The binder covers a patch of the polymerase nucleotidyl transferase domain-containing protein from Lentisphaerota, made up of a helix, the loop leading into it and parts of neighbouring strands. All structures and binding outcomes here are computed predictions, not measurements.

Target sequence: MCQLDRLQLLKAEIRRIAHRHHVSRIFVFGSCARREETPESDIDFLAEFNDNASLFDQIGMQQALSDMLKCKVDVIPSTSLSDPDFGAGVQKDMVAL

Starting nanobody: QVQLQESGGGLVQAGGSLRLSCAASGRTFSIIEFAWFRQTPGKEREFVAAIRLSSGYTLYADSVKGRLTISRGNAKNTVSLQMNVLKPDDTAVYYCAAVARIDSRNKRYWGQGTQVTVSS

Predicted starting complex, target first:
Amino acid sequence: MCQLDRLQLLKAEIRRIAHRHHVSRIFVFGSCARREETPESDIDFLAEFNDNASLFDQIGMQQALSDMLKCKVDVIPSTSLSDPDFGAGVQKDMVAL
Amino acid sequence: QVQLQESGGGLVQAGGSLRLSCAASGRTFSIIEFAWFRQTPGKEREFVAAIRLSSGYTLYADSVKGRLTISRGNAKNTVSLQMNVLKPDDTAVYYCAAVARIDSRNKRYWGQGTQVTVSS
């Protein structure tokens, strides 16, 4: 279950994990950002990875956040915003942490 | 530039095995990681497995642990995905990905995908 307020309270730790994985900015999007989540909803994060980040950073961050939050987590690179269908929806809803 | 070519996909019965291969060409000396992703229609690409070439360190999605194994292939600049105890849920297009480090920047490359179909 996603709770935008919970994520905001935990943002210092979320940012610490993100920074360890070469992420400069992190956002929540999707149902959690719209406050429309169900108990089955994933938590969707959008991450701006620095140029030195690797695939292991993306997946390692996803696993670390899932472990900390006790929820299934997806981490999507911000480069996916270039897809017009995906990017338009995400930019409309996303919330900075 | 790096080009990736997947092979080894096909039809297999549930419980069966399949071995995928991915060959890299072009500026392959800069490749630091390989990975496999998969995609079913209507869904985003899902991470399956990754390997860091320098150390051999591997990482797997929880849904595939113990059944799928990523390894360096026998040929230089290849990676393999050994797929055991296959389930219908493993049906997907499997994509090879590589990360190359160029001028302190990482760039990700994708293959065209290979279909894996697991029948019940």
């Amino acid at each position: 279950m996603c709770q935008l307020d919970r994520l905001q309270l935990l943002k210092a730790e979320i940012r610490r994990i993100a920074h360890r994985h070469h992420v400069s900015r992190i956002f929540v999007f999707g149902s959690c950002a719209r406050r429309e989540e169900t108990p089955e909803s994933d938590i969707d994060f959008l991450a701006e990875f620095n140029d030195n980040a690797s695939l292991f950073d993306q997946i390692g961050m996803q696993q670390a956040l899932s472990d900390m939050l006790k929820c299934k987590v997806d981490v999507i690179p911000s480069t996916s915003l270039s897809d017009p269908d995906f990017g338009a929806g995400v930019q409309k809803d996303m919330v900075a942490l | 530039q790096v080009q990736l070519q997947e092979s080894g996909g096909g039809l297999v019965q549930a419980g069966g095995s399949l071995r995928l291969s991915c060959a890299a060409s072009g500026r392959t000396f800069s490749i630091i990681e390989f990975a496999w992703f998969r995609q079913t229609p209507g869904k985003e690409r899902e991470f399956v497995a990754a390997i860091r070439l320098s150390s051999g360190y591997t990482l797997y999605a929880d849904s595939v642990k113990g059944r799928l194994t990523i390894s360096r292939g026998n040929a230089k600049n290849t990676v393999s995905l050994q797929m055991n105890v296959l389930k219908p849920d493993d049906t997907a297009v499997y994509y090879c990905a590589a990360v190359a480090r160029i001028d302190s920047r990482n760039k990700r490359y994708w293959g065209q995908g290979t279909q894996v179909t697991v029948s019940s």

Residues are numbered sequentially along each chain, without an antibody numbering scheme. Edits always refer to the binder. The starting nanobody, which has no reliably predicted position on the target, serves as the current lead.

## Design 1

E33L scores below the current lead. Trading an acidic side chain in CDR1 for a hydrophobic one leaves the binding mode unresolved, so no contact explains the drop.

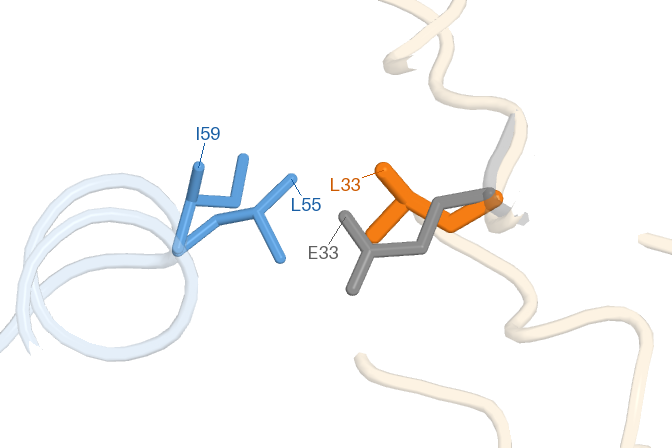
E33L near target Leu55 and Ile59, with the old side chain in gray, the new one in orange and target residues in blue. The close-ups each come from a single predicted structure, whose polar contacts are dashed; a bond that most other predictions lack is treated as absent in the text.

## Design 2

R52Q+S104T+N106D also scores below the lead. It removes a positive charge from CDR2 and adds a methyl group and a negative charge to CDR3, without settling the nanobody on the target.

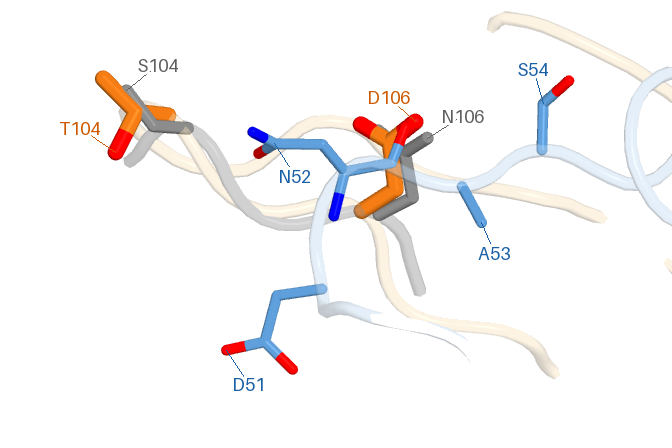
S104T and N106D beside target Asp51, Asn52, Ala53 and Ser54.

## Design 3

R52V on its own scores below the lead. A short, branched valine appears to be a poor substitute for this CDR2 arginine, though the placement is too uncertain to show why.

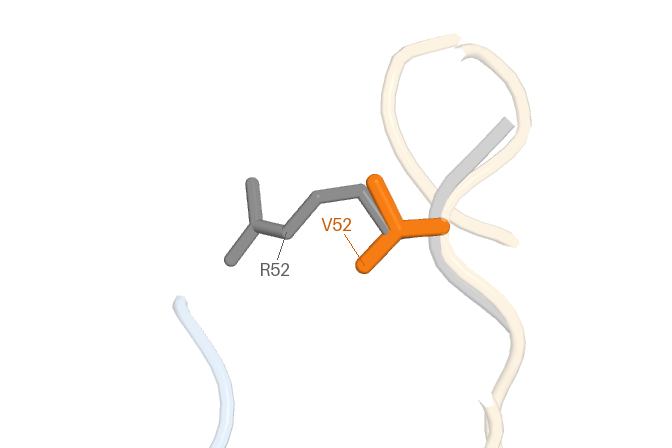
R52V, with no target residue close enough to draw.

## Design 4

With I51V, the design scores about level with the lead and is set aside. Trimming one carbon from this CDR2 side chain leaves the docking uncertain.

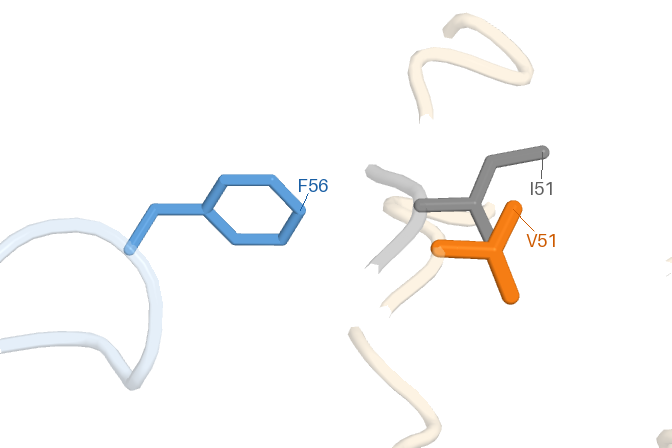
I51V near target Phe56.

## Design 5

E33M+L59F+S104N scores below the lead. Methionine replaces the CDR1 acid, an aromatic ring enters CDR2 and an amide enters CDR3, but no dependable interface emerges.

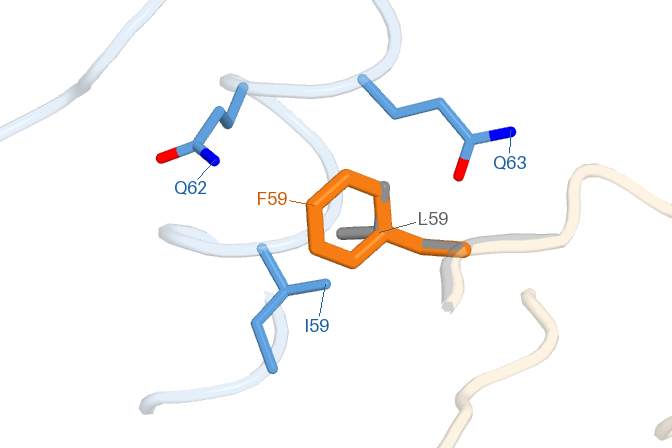
L59F near target Ile59, Gln62 and Gln63.

## Design 6

E33L+L59F+R105Y comes in below the lead. Two charged residues give way and two rings are added, yet the extra hydrophobic surface finds no clear site.

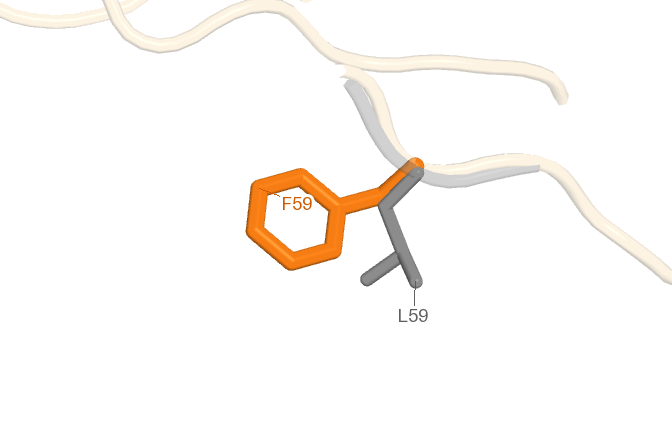
L59F, with no target residue within drawing range.

## Design 7

E33K+L59F scores below the lead. The CDR1 charge is reversed and the CDR2 leucine enlarged, with no trustworthy contacts to separate their effects.

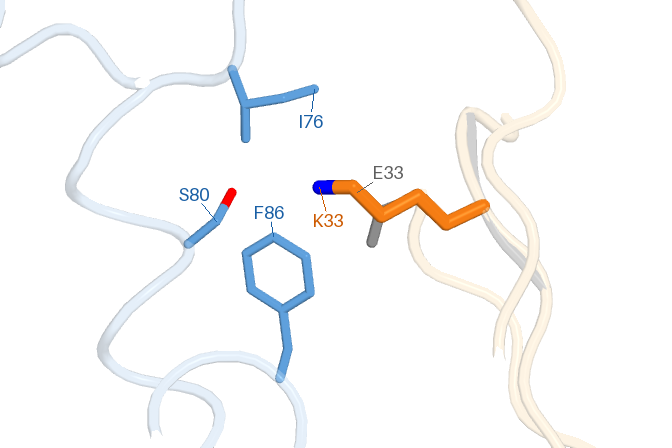
E33K near target Ile76, Ser80 and Phe86.

## Design 8

I32V+E33D+Y57D scores above the current lead and replaces it. A defined interface now appears. In CDR1, Asp33 hydrogen-bonds to target Ser54 and to the backbone of Leu55 and Phe56, and also rests against Leu55. These target residues mark the start of a helix, where exposed backbone NH groups typically welcome a carboxylate.

The binder's Val32 only grazes target Ser54, while its new Asp57 in CDR2 lies against target Phe56. Asp33 offers the most plausible explanation for the gain, but the three edits are not tested separately.

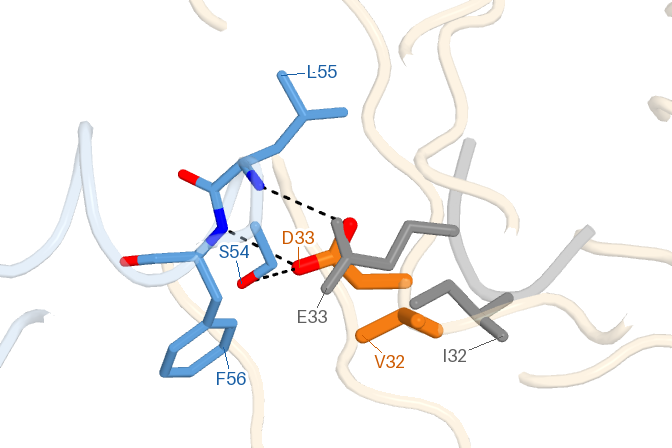
I32V and E33D beside target Ser54, Leu55 and Phe56.

## Design 9

R105T scores below the new lead. In CDR3, Arg105 forms a salt bridge with target Asp51, which a short, neutral threonine cannot reproduce. The model no longer places the binder with confidence, suggesting that this charge pair helps hold it at this stage.

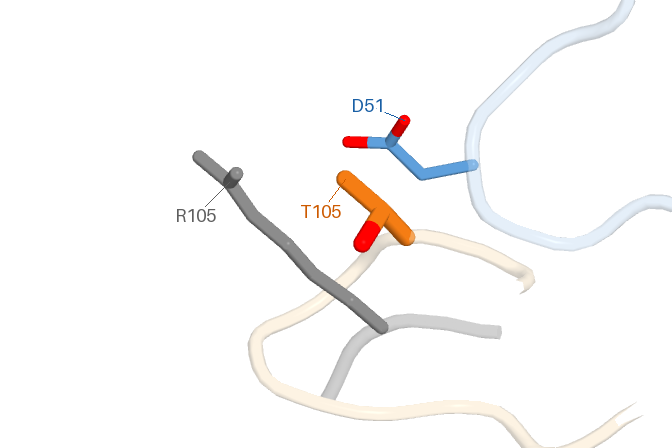
R105T near target Asp51.

## Design 10

I51A+L59F scores far below the lead. Binder Ile51 only brushes target Phe56, whereas binder Leu59 packs against target Phe56 and Ile59. The defined binding mode disappears. A ring may crowd the helix, or alanine may leave CDR2 poorly supported.

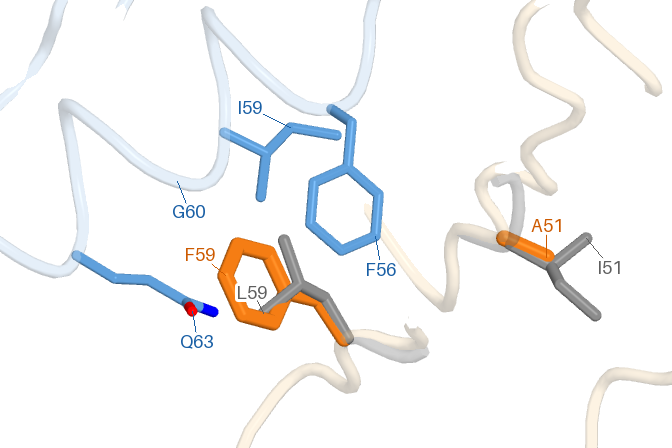
I51A and L59F by target Phe56, Ile59, Gly60 and Gln63.

## Design 11

R52L+L59Y likewise falls far below the lead. Binder Arg52 does three jobs: it hydrogen-bonds to target Ser54, lies along Phe56 and forms a salt bridge with the target's Asp57. Leucine cannot supply either polar interaction, and tyrosine puts a bulky ring where binder Leu59 fitted. Either edit could explain why the placement becomes unreliable.

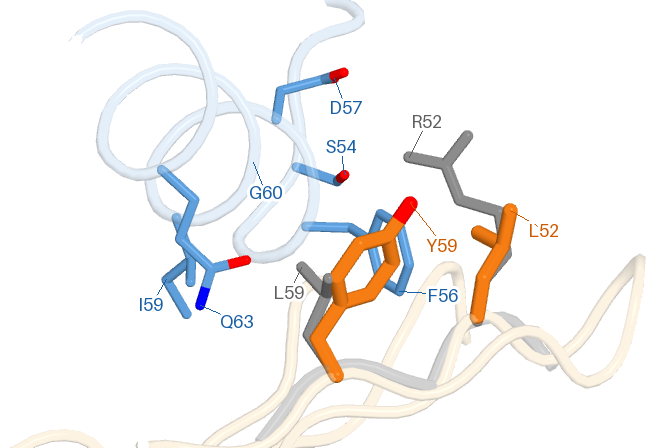
R52L and L59Y by target Ser54, Phe56, Asp57 and Ile59.

## Design 12

I102V scores about the same as the lead and is not carried forward. Neither side chain at this CDR3 position makes lasting contact with the target, so the lost carbon seems to matter little in this arrangement.

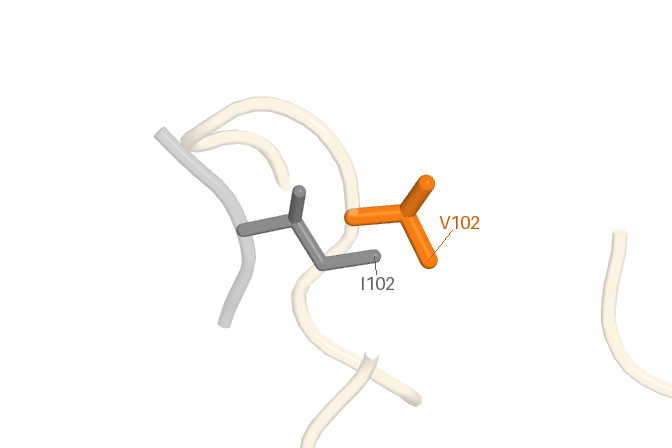
I102V, with no target residue near enough to show.

## Design 13

V99A scores above the current lead and takes its place. In CDR3, Val99 touches target Ser54 and Leu55, while alanine touches only Leu55. The binder shifts, and its Ile102 gains a backbone-to-backbone hydrogen bond with target Ala53. In exchange, binder Arg52 loses its bond to target Ser54, and binder Asn106 loses its backbone bond and packing with target Asp51. The smaller side chain probably makes room for CDR3 to settle against the target's loop.

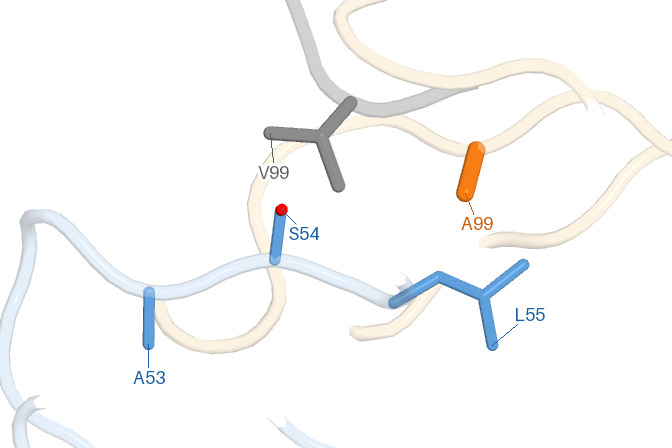
V99A beside target Ala53, Ser54 and Leu55.

## Design 14

L59F+R101N scores far below the lead. Binder Leu59 now packs against target Phe56, Ile59 and Gly60, and Arg101 in CDR3 hydrogen-bonds to the backbone of target Asn52. The edited binder has no dependable position. Phenylalanine may be too large, asparagine too short, or both.

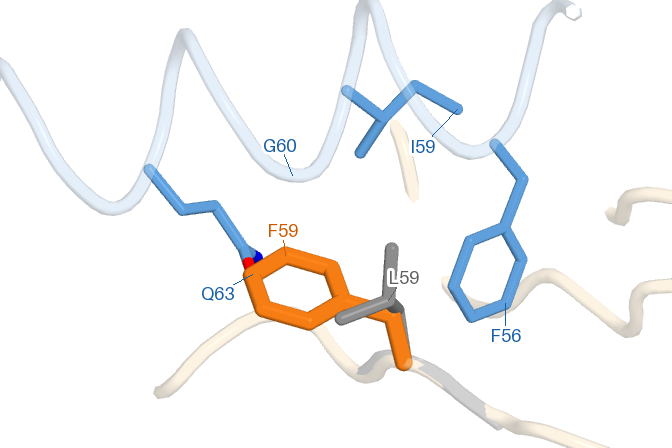
L59F by target Phe56, Ile59, Gly60 and Gln63.

## Design 15

I102V, applied to the present lead, scores below it. Since design 13, binder Ile102 has packed against target Phe49, Ser54 and Pro77, besides bonding to the Ala53 backbone. Valine holds none of these contacts steadily. The binder shifts, and a new hydrogen bond from its Asn106 to the target's Ala53 backbone does not appear to compensate. An edit that was neutral in design 12 carries a cost once the position lies in the interface.

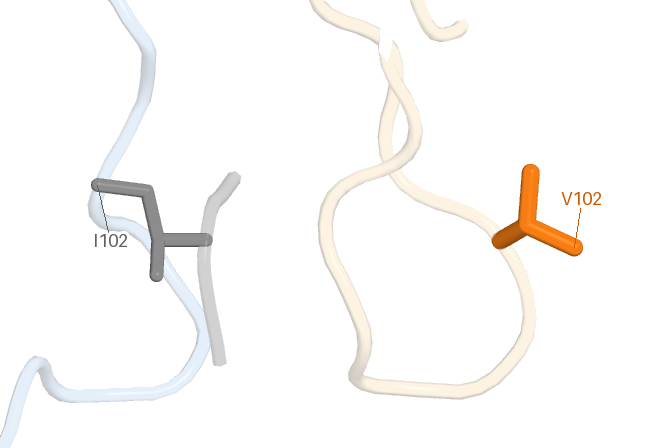
I102V, with no target residue close enough to appear.

## Design 16

K107Y+R108L scores far above the current lead and succeeds it. In CDR3, Lys107 has no persistent target contact, and its tyrosine replacement just reaches target Gln58 and Pro77. Arg108 packs against target Leu55 and hydrogen-bonds to Gln58, whereas leucine merely skims Leu55. Elsewhere, binder Arg52 regains its bond to target Ser54.

These contacts do not account for so large a gain. Removing two positive charges may favour a better CDR3 conformation, but neither edit can be credited alone.

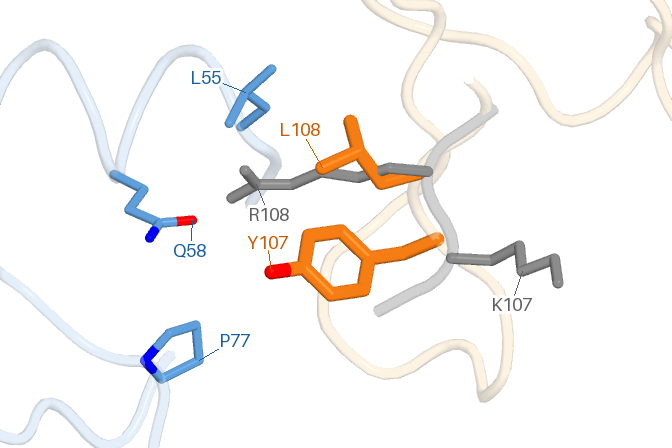
K107Y and R108L near target Leu55, Gln58 and Pro77.

## Design 17

D33E+A99L+I102V scores far below the lead. Binder Glu33 keeps the hydrogen bonds to target Ser54 and the Leu55 backbone, but misses the Phe56 backbone. Leu99 adds contact with target Ser54, while Val102 gives up the isoleucine's packing and backbone bond. The binder moves, and its Arg52 loses the salt bridge to target Asp57. Longer side chains at 33 and 99 may displace it, although I102V is already costly alone.

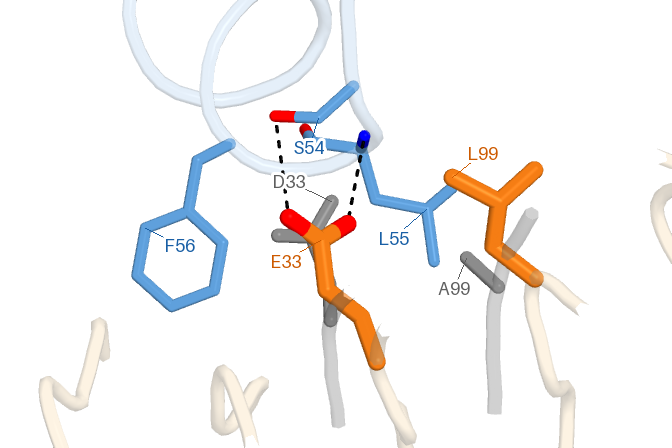
D33E and A99L beside target Ser54, Leu55 and Phe56.

## Design 18

A35T+A99I scores below the lead. In CDR1, Ala35 lightly touches target Leu55, and threonine extends that faint contact to target Ile59. Binder Ile99 reaches target Ser54 as well as Leu55, and binder Asn106 gains a bond to the target's Ala53 backbone. However, binder Asp33 loses its bond to the Leu55 backbone, and binder Ile102 loses both its Phe49 packing and its Ala53 bond. Added bulk around target Leu55 seems to disturb more useful contacts.

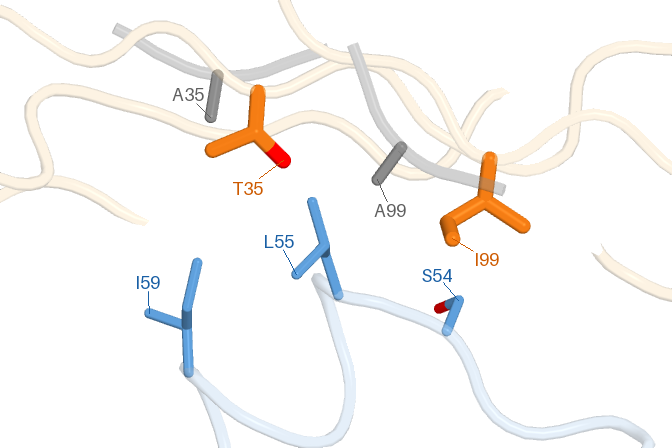
A35T and A99I around target Ser54, Leu55 and Ile59.

## Design 19

I51V+R52I+Y107N scores far below the lead, and the docking becomes uncertain. Binder Ile51 and Tyr107 make only glancing contacts, with target Phe56 and with Gln58 and Pro77 respectively. Isoleucine at 52 cannot replace arginine's bonds to target Ser54 and Asp57. That is a likely cause, though losing the tyrosine may also matter.

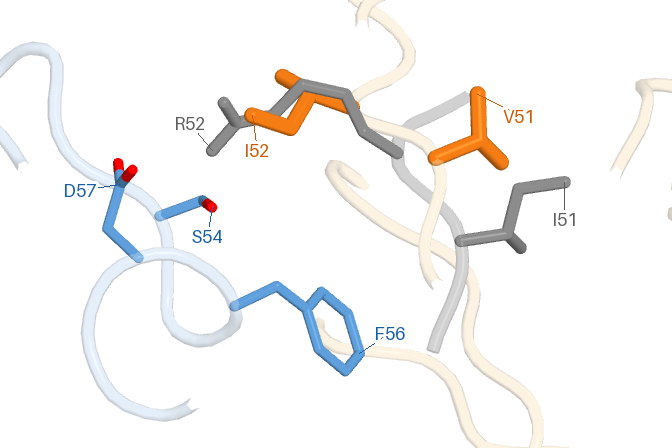
I51V and R52I by target Ser54, Phe56 and Asp57.

## What the target wants

Design 16 is the best overall, carrying I32V+E33D+Y57D+V99A+K107Y+R108L. It scores far above the starting nanobody, and its interface is predicted with moderate confidence.

Final sequence: QVQLQESGGGLVQAGGSLRLSCAASGRTFSIVDFAWFRQTPGKEREFVAAIRLSSGDTLYADSVKGRLTISRGNAKNTVSLQMNVLKPDDTAVYYCAAAARIDSRNYLYWGQGTQVTVSS

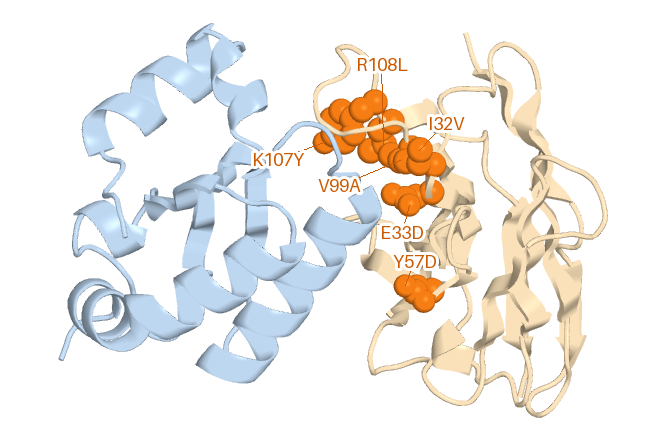
The final complex, with the target in pale blue, the binder in pale orange and side chains that differ from the start as orange spheres.

The predictions favour a binder built around the start of the target's helix, from Ser54 to Asp57. Binder position 33 suits a short acid that bonds to Ser54 and the exposed backbone. Position 52 suits arginine, which spans target Ser54, Phe56 and Asp57. Binder Leu59 covers target Phe56, Ile59 and Gly60, flanked by the binder's Asp57 on Phe56 and framework Phe47 on Ile59.

In CDR3, the models prefer a small alanine at 99 against target Leu55, and isoleucine at 102 to reach target Phe49 and Pro77 while pairing with the Ala53 backbone. Binder Arg101 bonds to the backbone of the same target loop. Tyr107 and Leu108 are favoured as a pair despite little direct contact.

The predictions argue against replacing binder Arg52, shortening Ile102 or adding bulk at 99. Every design with an aromatic residue at 59 or a longer side chain replacing Asp33 also scores lower, though always alongside other edits. At the edge of the site, framework Tyr60 makes a backbone hydrogen bond to target Gln63, while binder Asp62 sits near target Asp67, a possible repulsion that remains untested.